Engineer: The target is a bacterial polymerase nucleotidyl transferase domain-containing protein: MALSKDEVIRIANAFLETIRDKQNVRQAYLFGSFAKGTAKPYGDVDLAIVLASSDSSEESPFDESFRIFHEAQEYNSLLEVVCFRQEEFDQDGGAIVKKIKQEGIRLI

The starting antibody Fv, with VH and VL each numbered sequentially, is: VH: EVKLVESEGGLVQPGSSMKFSCTASGFTFSKRSMAWVRQVPGKGLEWVANIYPGGSYKDYLDSLKSRFIISRDNAKNILYLQMSSLKSEDTATYYCARIDDWYPMGYWGQGTTLTVSS VL: DIVMTQSQKFMSTSVGDRVSVTCKASQNINTRLAWYQQKPGQSPKALIYSASTRISGVPDRFTGSGSGTDFTLTINNVQSEDLAYFCQQDFTFFLTFGGGTKLEIK

Computed backbone of the complex, before any changes:
Amino acid sequence: MALSKDEVIRIANAFLETIRDKQNVRQAYLFGSFAKGTAKPYGDVDLAIVLASSDSSEESPFDESFRIFHEAQEYNSLLEVVCFRQEEFDQDGGAIVKKIKQEGIRLI
Amino acid sequence: EVKLVESEGGLVQPGSSMKFSCTASGFTFSKRSMAWVRQVPGKGLEWVANIYPGGSYKDYLDSLKSRFIISRDNAKNILYLQMSSLKSEDTATYYCARIDDWYPMGYWGQGTTLTVSS
Amino acid sequence: DIVMTQSQKFMSTSVGDRVSVTCKASQNINTRLAWYQQKPGQSPKALIYSASTRISGVPDRFTGSGSGTDFTLTINNVQSEDLAYFCQQDFTFFLTFGGGTKLEIK
């Protein structure tokens, strides 16, 4: 079954709701083909999550990203999460961060 | 001081099983992701598997995931690698590694050698 | 899987030279790249993370640069020893390594 853009947004938002109470999520973007309107059936749903710096967190930045990626896959196997730290996303995140900001749909 | 000490290696026949352990000290083991990395002669370093601090999430090199199982005992501070259906291409030095906050492998064990030979 | 390619497996150089070790990712990995040094018979030692940040205690003759897909470790004032250098991406949780580059001191 092909997913509409609205269905993809609902899936992403629903997943984000499962983690917002436990995570310091600063920003989130839908990006890739669904954000641009060029999606094919059964394509991945690319979700960028920008996390606060974890100075006070007991979980390392790597481990936080590792967990969120797998929680997303468990929630819906189409979700392809990429986590960024705030400082990485703000400064020079390279071409991928620029595309997310330019072409992405902001969800948070 | 962070220390990672792998169990002794061995020489085994193809089709055998073997289990490596890695004893960790000098840090809160239960709060860190851990990895196994191997160095196959002639191929350099090859990532094998990761495991999340609680043990709930694991990732494997695709070619190995049907035969290799990473696990951990957080009460004893031990990381494990269970290897089954061993093949000659599994011959390598195996390293236990800790995944750090900002870079993946800041602490490595000294390595342990598996030889799979008929 | 993200494939990390170090196109030169061996590089001949001399003590005091400046050399550049390159690493290419099969897709954009932002700055999620680490560099390791390995001496024969020893475990690898991390030098640089996030493409350009030196780990504490690493001499400043090692510099990392690049983002996206093309990365470089520059080694100034090469020291005597046959050493290998590996790149690794951590953009995904399949923490793939490059094939390595060995310096041969002439």
């Amino acid at each position: 079954m092909a997913l509409s853009k609205d269905e993809v947004i609902r899936i992403a938002n629903a997943f984000l709701e499962t983690i917002r109470d436990k995570q310091n999520v600063r920003q989130a973007y839908l990006f890739g083909s669904f954000a641009k309107g060029t999606a094919k059936p059964y394509g991945d749903v690319d979700l960028a999550i920008v996390l606060a710096s974890s100075d006070s967190s007991e979980e390392s930045p790597f481990d936080e990203s590792f967990r969120i990626f797998h929680e997303a896959q468990e929630y819906n196997s189409l979700l392809e999460v990429v986590c960024f730290r705030q400082e990485e996303f703000d400064q020079d995140g390279g071409a991928i961060v620029k595309k997310i900001k330019q072409e992405g749909i902001r969800l948070i | 001081e962070v220390k990672l000490v792998e169990s002794e290696g061995g020489l085994v026949q193809p089709g055998s099983s073997m289990k490596f352990s890695c004893t960790a000290s000098g840090f809160t083991f239960s709060k860190r992701s851990m990895a196994w990395v191997r160095q196959v002669p002639g191929k350099g370093l090859e990532w094998v598997a990761n495991i999340y601090p609680g043990g709930s999430y694991k990732d494997y090199l695709d070619s190995l995931k049907s035969r290799f199982i990473i696990s951990r005992d957080n009460a004893k501070n031990i990381l494990y690698l269970q290897m089954s259906s061993l093949k000659s291409e599994d011959t390598a030095t195996y390293y236990c590694a800790r995944i750090d906050d900002w870079y993946p492998m800041g602490y490595w064990g000294q390595g342990t050698t598996l030889t799979v030979s008929s | 899987d993200i494939v990390m390619t170090q196109s030169q497996k061996f590089m001949s150089t001399s003590v005091g030279d400046r050399v550049s070790v390159t690493c290419k990712a099969s897709q954009n990995i932002n700055t999620r790249l680490a560099w390791y040094q390995q001496k024969p018979g020893q475990s690898p030692k991390a030098l640089i993370y996030s493409a350009s940040t030196r780990i504490s205690g690493v001499p400043d003759r090692f510099t990392g640069s690049g983002s996206g897909t093309d990365f470089t470790l520059t080694i100034n004032n090469v020291q005597s020893e046959d050493l290998a250098y590996f790149c690794q991406q951590d953009f995904t949780f399949f923490l793939t390594f490059g094939g390595g580059t060995k310096l041969e001191i002439k």

Analyst: All structures and binding changes here are predicted and scored by computer, not measured.

Engineer: What does VL F91→Y do? The phenylalanine, in CDR-L3, rests against target V82 and I96.

Analyst: Predicted binding is essentially unchanged, so the starting design remains the reference, our best so far. Tyrosine keeps the V82 contact but loses I96. With the ring preserved, an added hydroxyl seems tolerable.

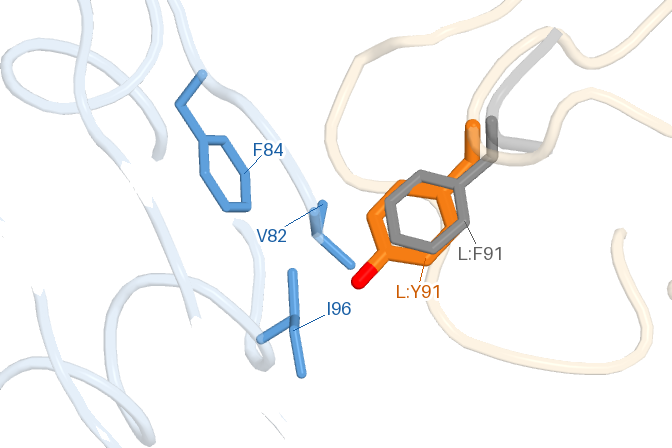
VL F91→Y, with the old side chain gray, the new one orange, and target V82, F84 and I96 blue. Only one of the repeated predictions is pictured each time, with dashes for its possible hydrogen bonds; some don't hold up in repeat predictions, and the text doesn't count them.

Engineer: In CDR-L1, VL R32 forms a salt bridge with target E88 and a hydrogen bond to the backbone of C83. What about R32→I?

Analyst: The variant is predicted to bind far worse, and it cannot be placed reliably on the target. Isoleucine has neither a charge nor a side-chain hydrogen bond donor, so it probably forfeits both interactions.

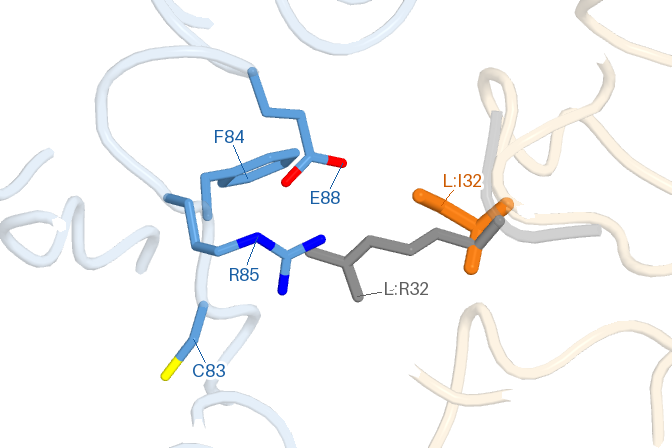
VL R32→I, overlaid on the reference pose, with target C83, F84, R85 and E88.

Engineer: And VL F91→Q, back at the ring beside target V82 and I96?

Analyst: Predicted binding is much weaker. Glutamine only grazes those two residues. Given that tyrosine is tolerated, this hydrophobic patch appears to prefer a broad ring to a flexible polar amide.

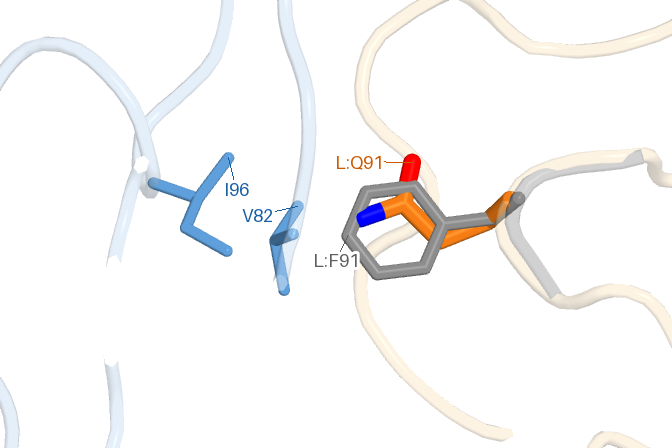
VL F91→Q beside target V82 and I96.

Engineer: VH I51, in CDR-H2, has only a glancing contact with target F66. How does I51→T fare?

Analyst: It is inferior by the score. Threonine is just as marginal to F66. Elsewhere, VH W102 loses target P61 while VL N30 gains target G94. The local contact doesn't explain the result, so the effect may be indirect.

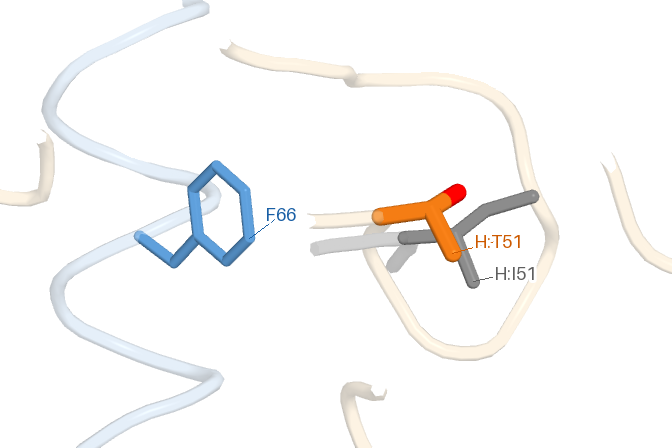
VH I51→T with target F66.

Engineer: In the same loop, VH Y57 lies along target F66, R67, H70 and E74, and hydrogen bonds to E74. What happens with Y57→N?

Analyst: That edit is predicted to diminish binding sharply, and no dependable pose emerges. Asparagine is probably too short to cover these successive helical turns and still reach E74.

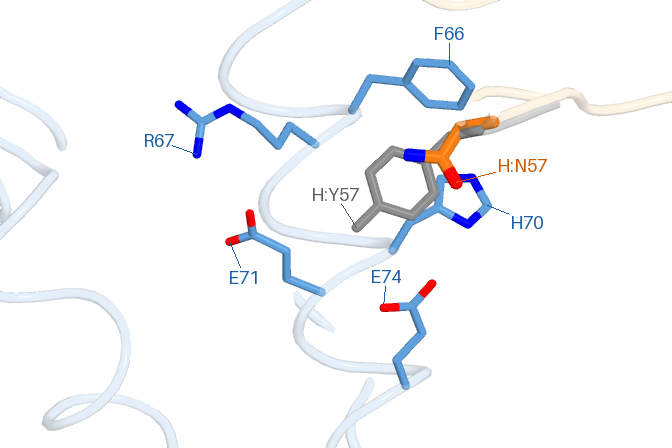
VH Y57→N with target F66, R67, H70 and E74.

Engineer: How about VH S33→I/I99→V? S33, in CDR-H1, hydrogen bonds to target D63, and I99, in CDR-H3, leans on target F62.

Analyst: The pair is predicted to bind worse. The antibody adopts a different pose, with VH I33 against target D90 and VH V99 lacking a consistent partner. Losing the serine's hydrogen bond may contribute, but neither edit is isolated.

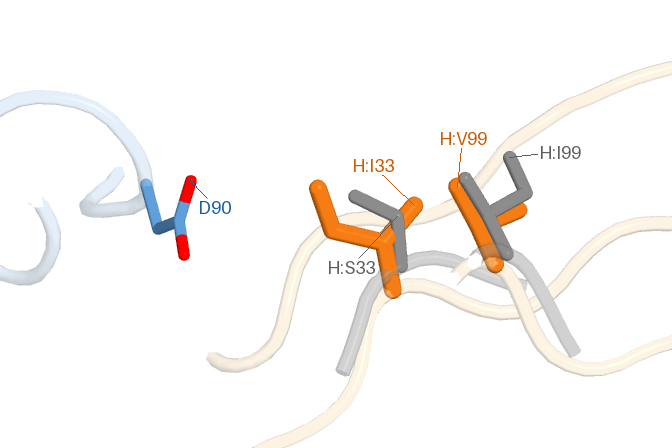
VH S33→I/I99→V, with the reference overlaid on the variant's pose, and target D90.

Engineer: VH Y57→F/I99→D removes the hydroxyl that bonds to target E74 and replaces the isoleucine beside target F62. What follows?

Analyst: This variant is far inferior by the score, and its placement is uncertain. The missing hydrogen bond could be responsible, as could the cost of burying a negative charge beside a phenyl ring.

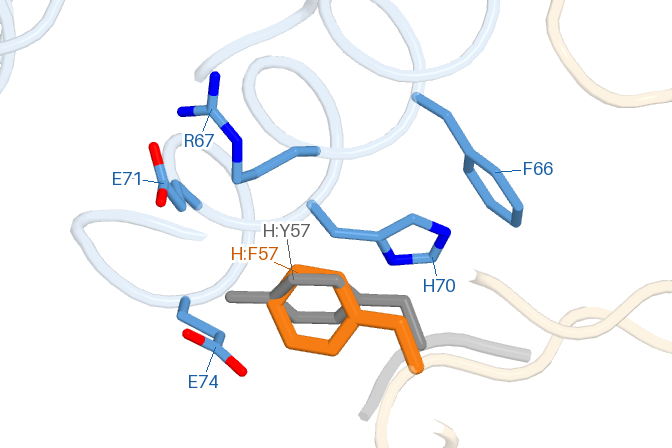
VH Y57→F, overlaid on the reference pose, with target F66, R67, H70 and E74.

Engineer: What of VH S33→V/VL F91→M, changing the serine bonded to target D63 and the ring against target V82 and I96?

Analyst: Predicted binding is far weaker, with no trustworthy pose to inspect. Valine lacks the serine's hydroxyl, and methionine, though hydrophobic, lacks a flat aromatic face. Either loss, or both, could matter.

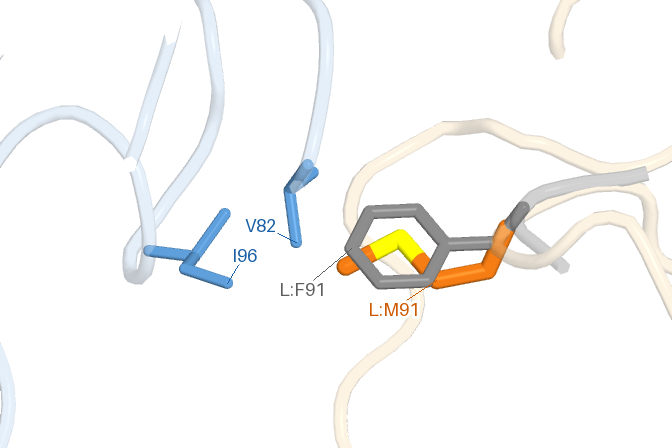
VL F91→M, overlaid on the reference pose, with target V82 and I96.

Engineer: VH N50, in CDR-H2, contacts target F66, while VH D101, in CDR-H3, meets target S60 and P61. What does N50→W/D101→N do?

Analyst: It is predicted to diminish binding. Tryptophan reaches target F62 as well as F66, but the new asparagine merely brushes F62. VH Y57 also loses F66, and VL L95 loses F62. The bulky ring may displace its neighbors, though the lost charge could also count.

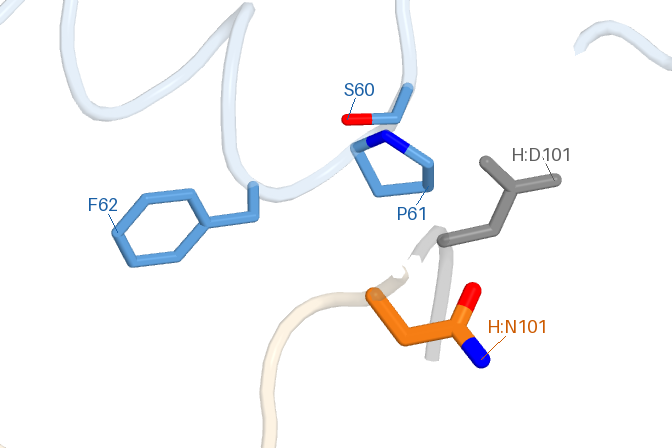
VH D101→N with target S60, P61 and F62.

Engineer: And VH I99→N alone, where the isoleucine touches target F62?

Analyst: This variant is predicted to bind better and becomes the reference. Asparagine keeps the F62 contact, VH P104 joins it there, and VH S33 gains target F66. Meanwhile, VH D101 loses target P61 and VL L95 loses F62. A neutral side chain without isoleucine's beta branch may let CDR-H3 settle differently around the ring.

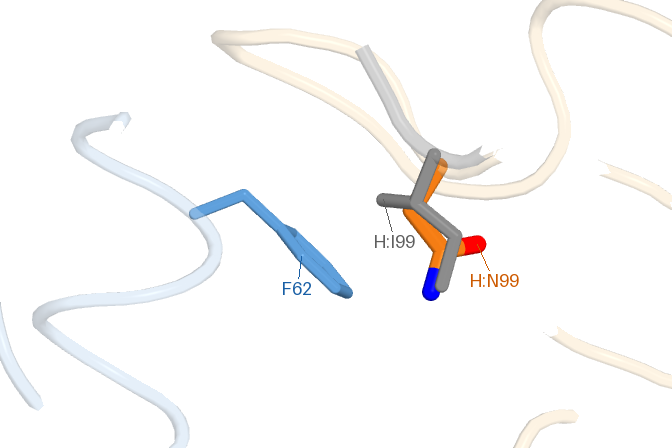
VH I99→N beside target F62.

Engineer: Further along CDR-H3, VH W102 sits against target P61 and R85. With VH N99 in place, how does W102→E compare?

Analyst: Predicted binding is weaker. Glutamate could in principle pair with R85, yet it finds no lasting contact. A ring probably serves better by offering a flat surface to the proline and arginine.

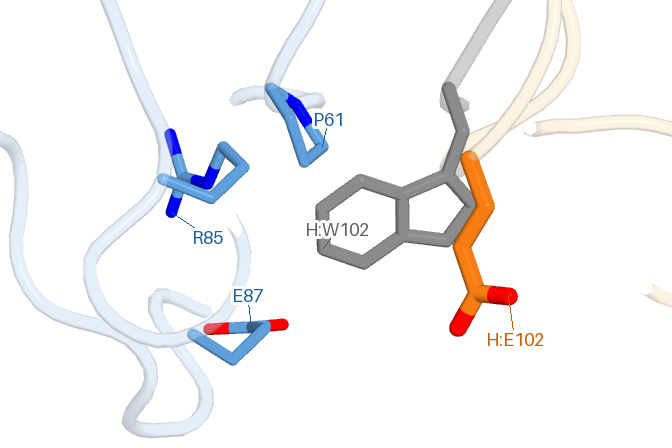
VH W102→E with target P61, R85 and E87.

Engineer: What about VL N28→W/R32→H in CDR-L1? In the reference, N28 skims target A95 and I96, while R32 holds target E88 and the C83 backbone.

Analyst: It is predicted to bind much worse. Tryptophan lies against target I96 and V97, and histidine hydrogen bonds to E88, but the salt bridge and backbone bond are gone. The earlier VL R32→I result makes the lost arginine the likelier cause, without clearing the tryptophan.

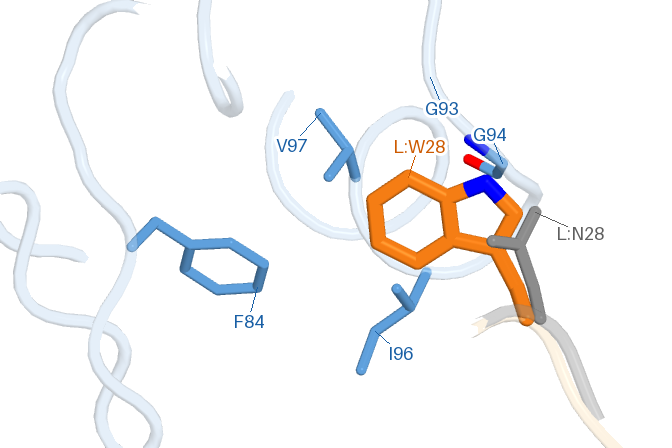
VL N28→W, with the reference overlaid on the variant's pose, and target G94, I96 and V97.

Engineer: VH has its own R32, in CDR-H1, at the fringe of target S60 and D63. What does VH R32→M do?

Analyst: It is greatly inferior by the score, and the complex has no reliable arrangement. Such faint contacts don't account for that. The arginine might support the loop's shape or complement this acidic stretch of the target.

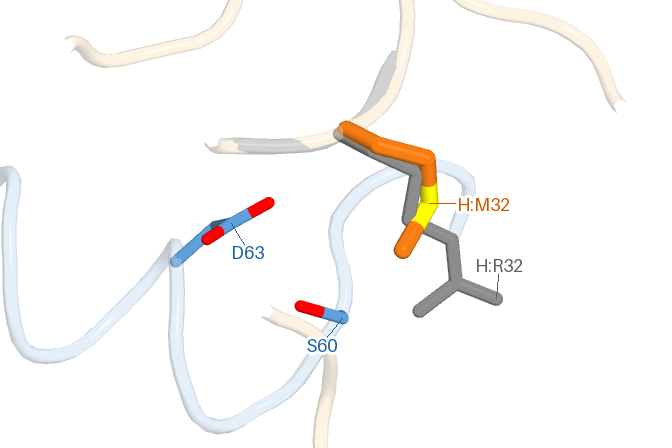
VH R32→M, overlaid on the reference pose, with target S60 and D63.

Engineer: How does VH W102→Y/VL T31→K fare? The tryptophan covers target P61 and R85, and the threonine, in CDR-L1, has no regular partner.

Analyst: Predicted binding is stronger, and both edits enter the reference. Tyrosine retains P61 and R85, while lysine comes just within reach of target Q91 and D92. Keeping a ring while adding a positive charge near an aspartate plausibly helps, but the credit cannot be divided.

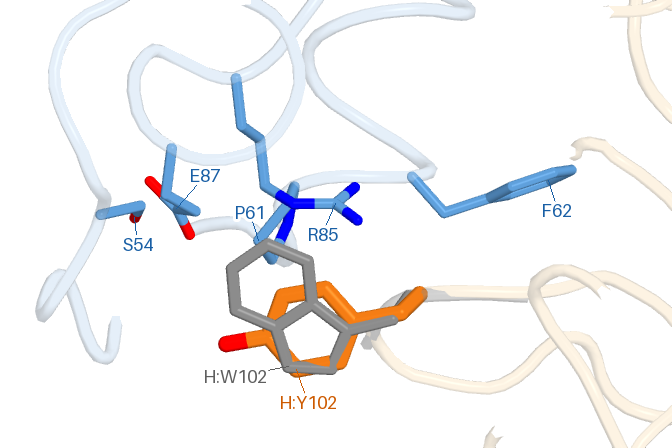
VH W102→Y with target P61, F62, R85 and E87.

Engineer: VH D100, in CDR-H3, only brushes target S60 and F62. What happens with D100→G?

Analyst: The two designs are about level by the score, so the reference keeps aspartate. Glycine is similarly peripheral, although VL N30 gains a hydrogen bond to the backbone of target G94. This side chain seems to contribute little.

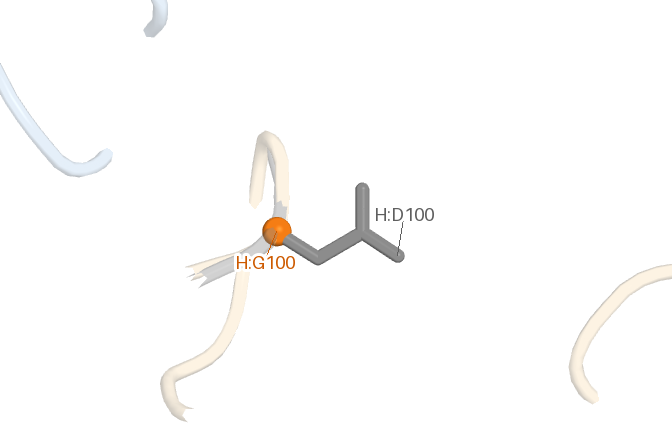
VH D100→G, with no target residue near enough to draw.

Engineer: VL F93, in CDR-L3, contacts target F62, S65, F66 and F69. What does F93→P do?

Analyst: The edit is predicted to boost binding and is carried forward. Proline keeps only F66 and F69, but VH Y52 gains target H70, VL K31 gains target G94, and VL framework residue S67 hydrogen bonds to the backbone of target A95. In exchange, VH S33 and N50 lose F66, and VH Y52 loses its bond to target E59. A compact, rigid proline may let the whole antibody seat more favorably.

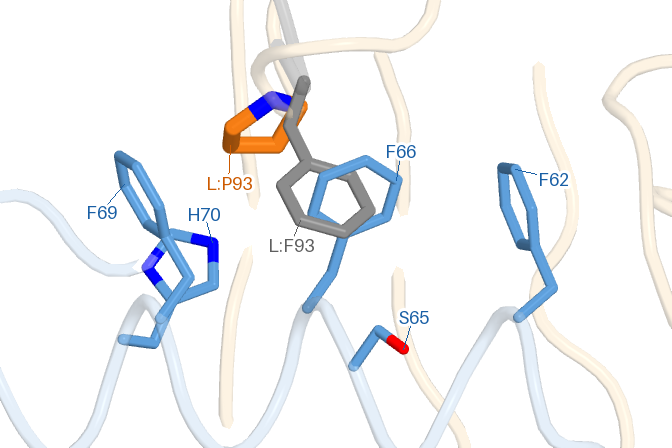
VL F93→P with target F62, S65, F66 and F69.

Engineer: In that loop, VL D90 rests against target F62. What about D90→Y?

Analyst: Predicted binding hardly changes, and the reference stands. Tyrosine also contacts F62, while VL K31 loses its packing against target D92. An extra ring here offers no apparent net benefit.

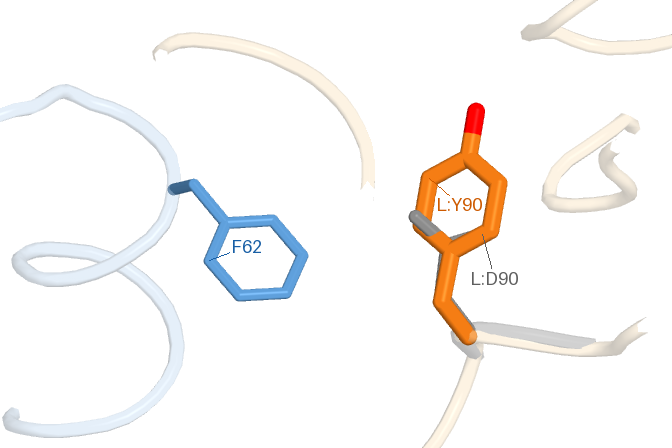
VL D90→Y beside target F62.

Engineer: And VH N99→M/VL K31→R? The asparagine touches target F62, and the lysine now lies against target D92 and G94, with a salt bridge to D92.

Analyst: The variant is predicted to bind worse and is set aside. Methionine reaches target F62 and F66, but arginine keeps only G94. VL L95 moves from F62 to F66, and backbone hydrogen bonds from VH S33 to target D63 and from VH D101 to F62 disappear. The lost polar interactions may outweigh the added packing, though neither edit can be blamed alone.

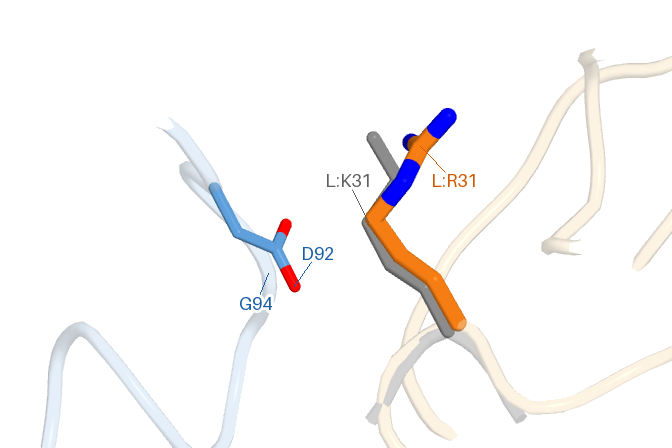
VL K31→R with target D92 and G94.

Engineer: Which design is best overall?

Analyst: The one carrying VH I99→N/W102→Y and VL T31→K/F93→P. It is predicted to bind far better than the start, with a confidently modelled interface. Its sequence is: VH: EVKLVESEGGLVQPGSSMKFSCTASGFTFSKRSMAWVRQVPGKGLEWVANIYPGGSYKDYLDSLKSRFIISRDNAKNILYLQMSSLKSEDTATYYCARNDDYYPMGYWGQGTTLTVSS VL: DIVMTQSQKFMSTSVGDRVSVTCKASQNINKRLAWYQQKPGQSPKALIYSASTRISGVPDRFTGSGSGTDFTLTINNVQSEDLAYFCQQDFTPFLTFGGGTKLEIK

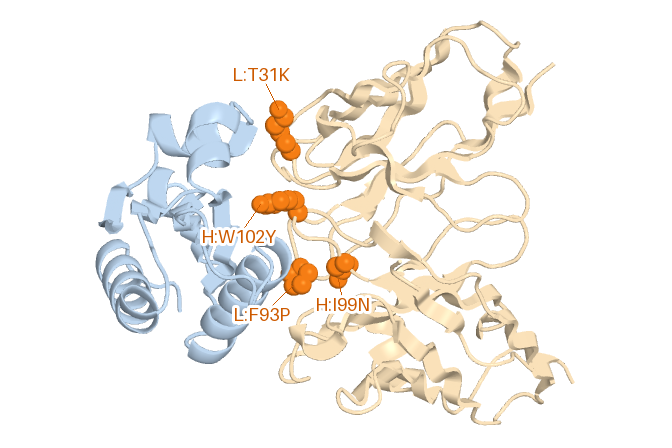
The final complex, with the target pale blue, the binder pale orange, and side chains that differ from the start as orange spheres.

Engineer: What does this target want from a binder?

Analyst: The predictions favor close packing around its exposed hydrophobic residues, bordered by polar partners. Along the target helix from P61 to E74, that means a neutral asparagine at VH 99 against F62, a compact proline at VL 93 against F66 and F69, and a ring at VH 102 against P61. VH Y52 and Y57 cover target H70, with Y57 hydrogen bonding to E74, and VH S33 bonds to D63.

The target's V82 and I96 patch favors an aromatic residue at VL 91. Its acidic residues take positive partners: VL R32 for E88, VL K31 for D92 and VH K31 for E58.

The predictions argue against replacing R32 in either chain, putting threonine at VH 51, or trading the rings at VH 57, VH 102 and VL 91 for nonaromatic polar side chains. Extra bulk is no dependable gain either, since a residue can touch more of the target while the design as a whole is predicted to bind worse.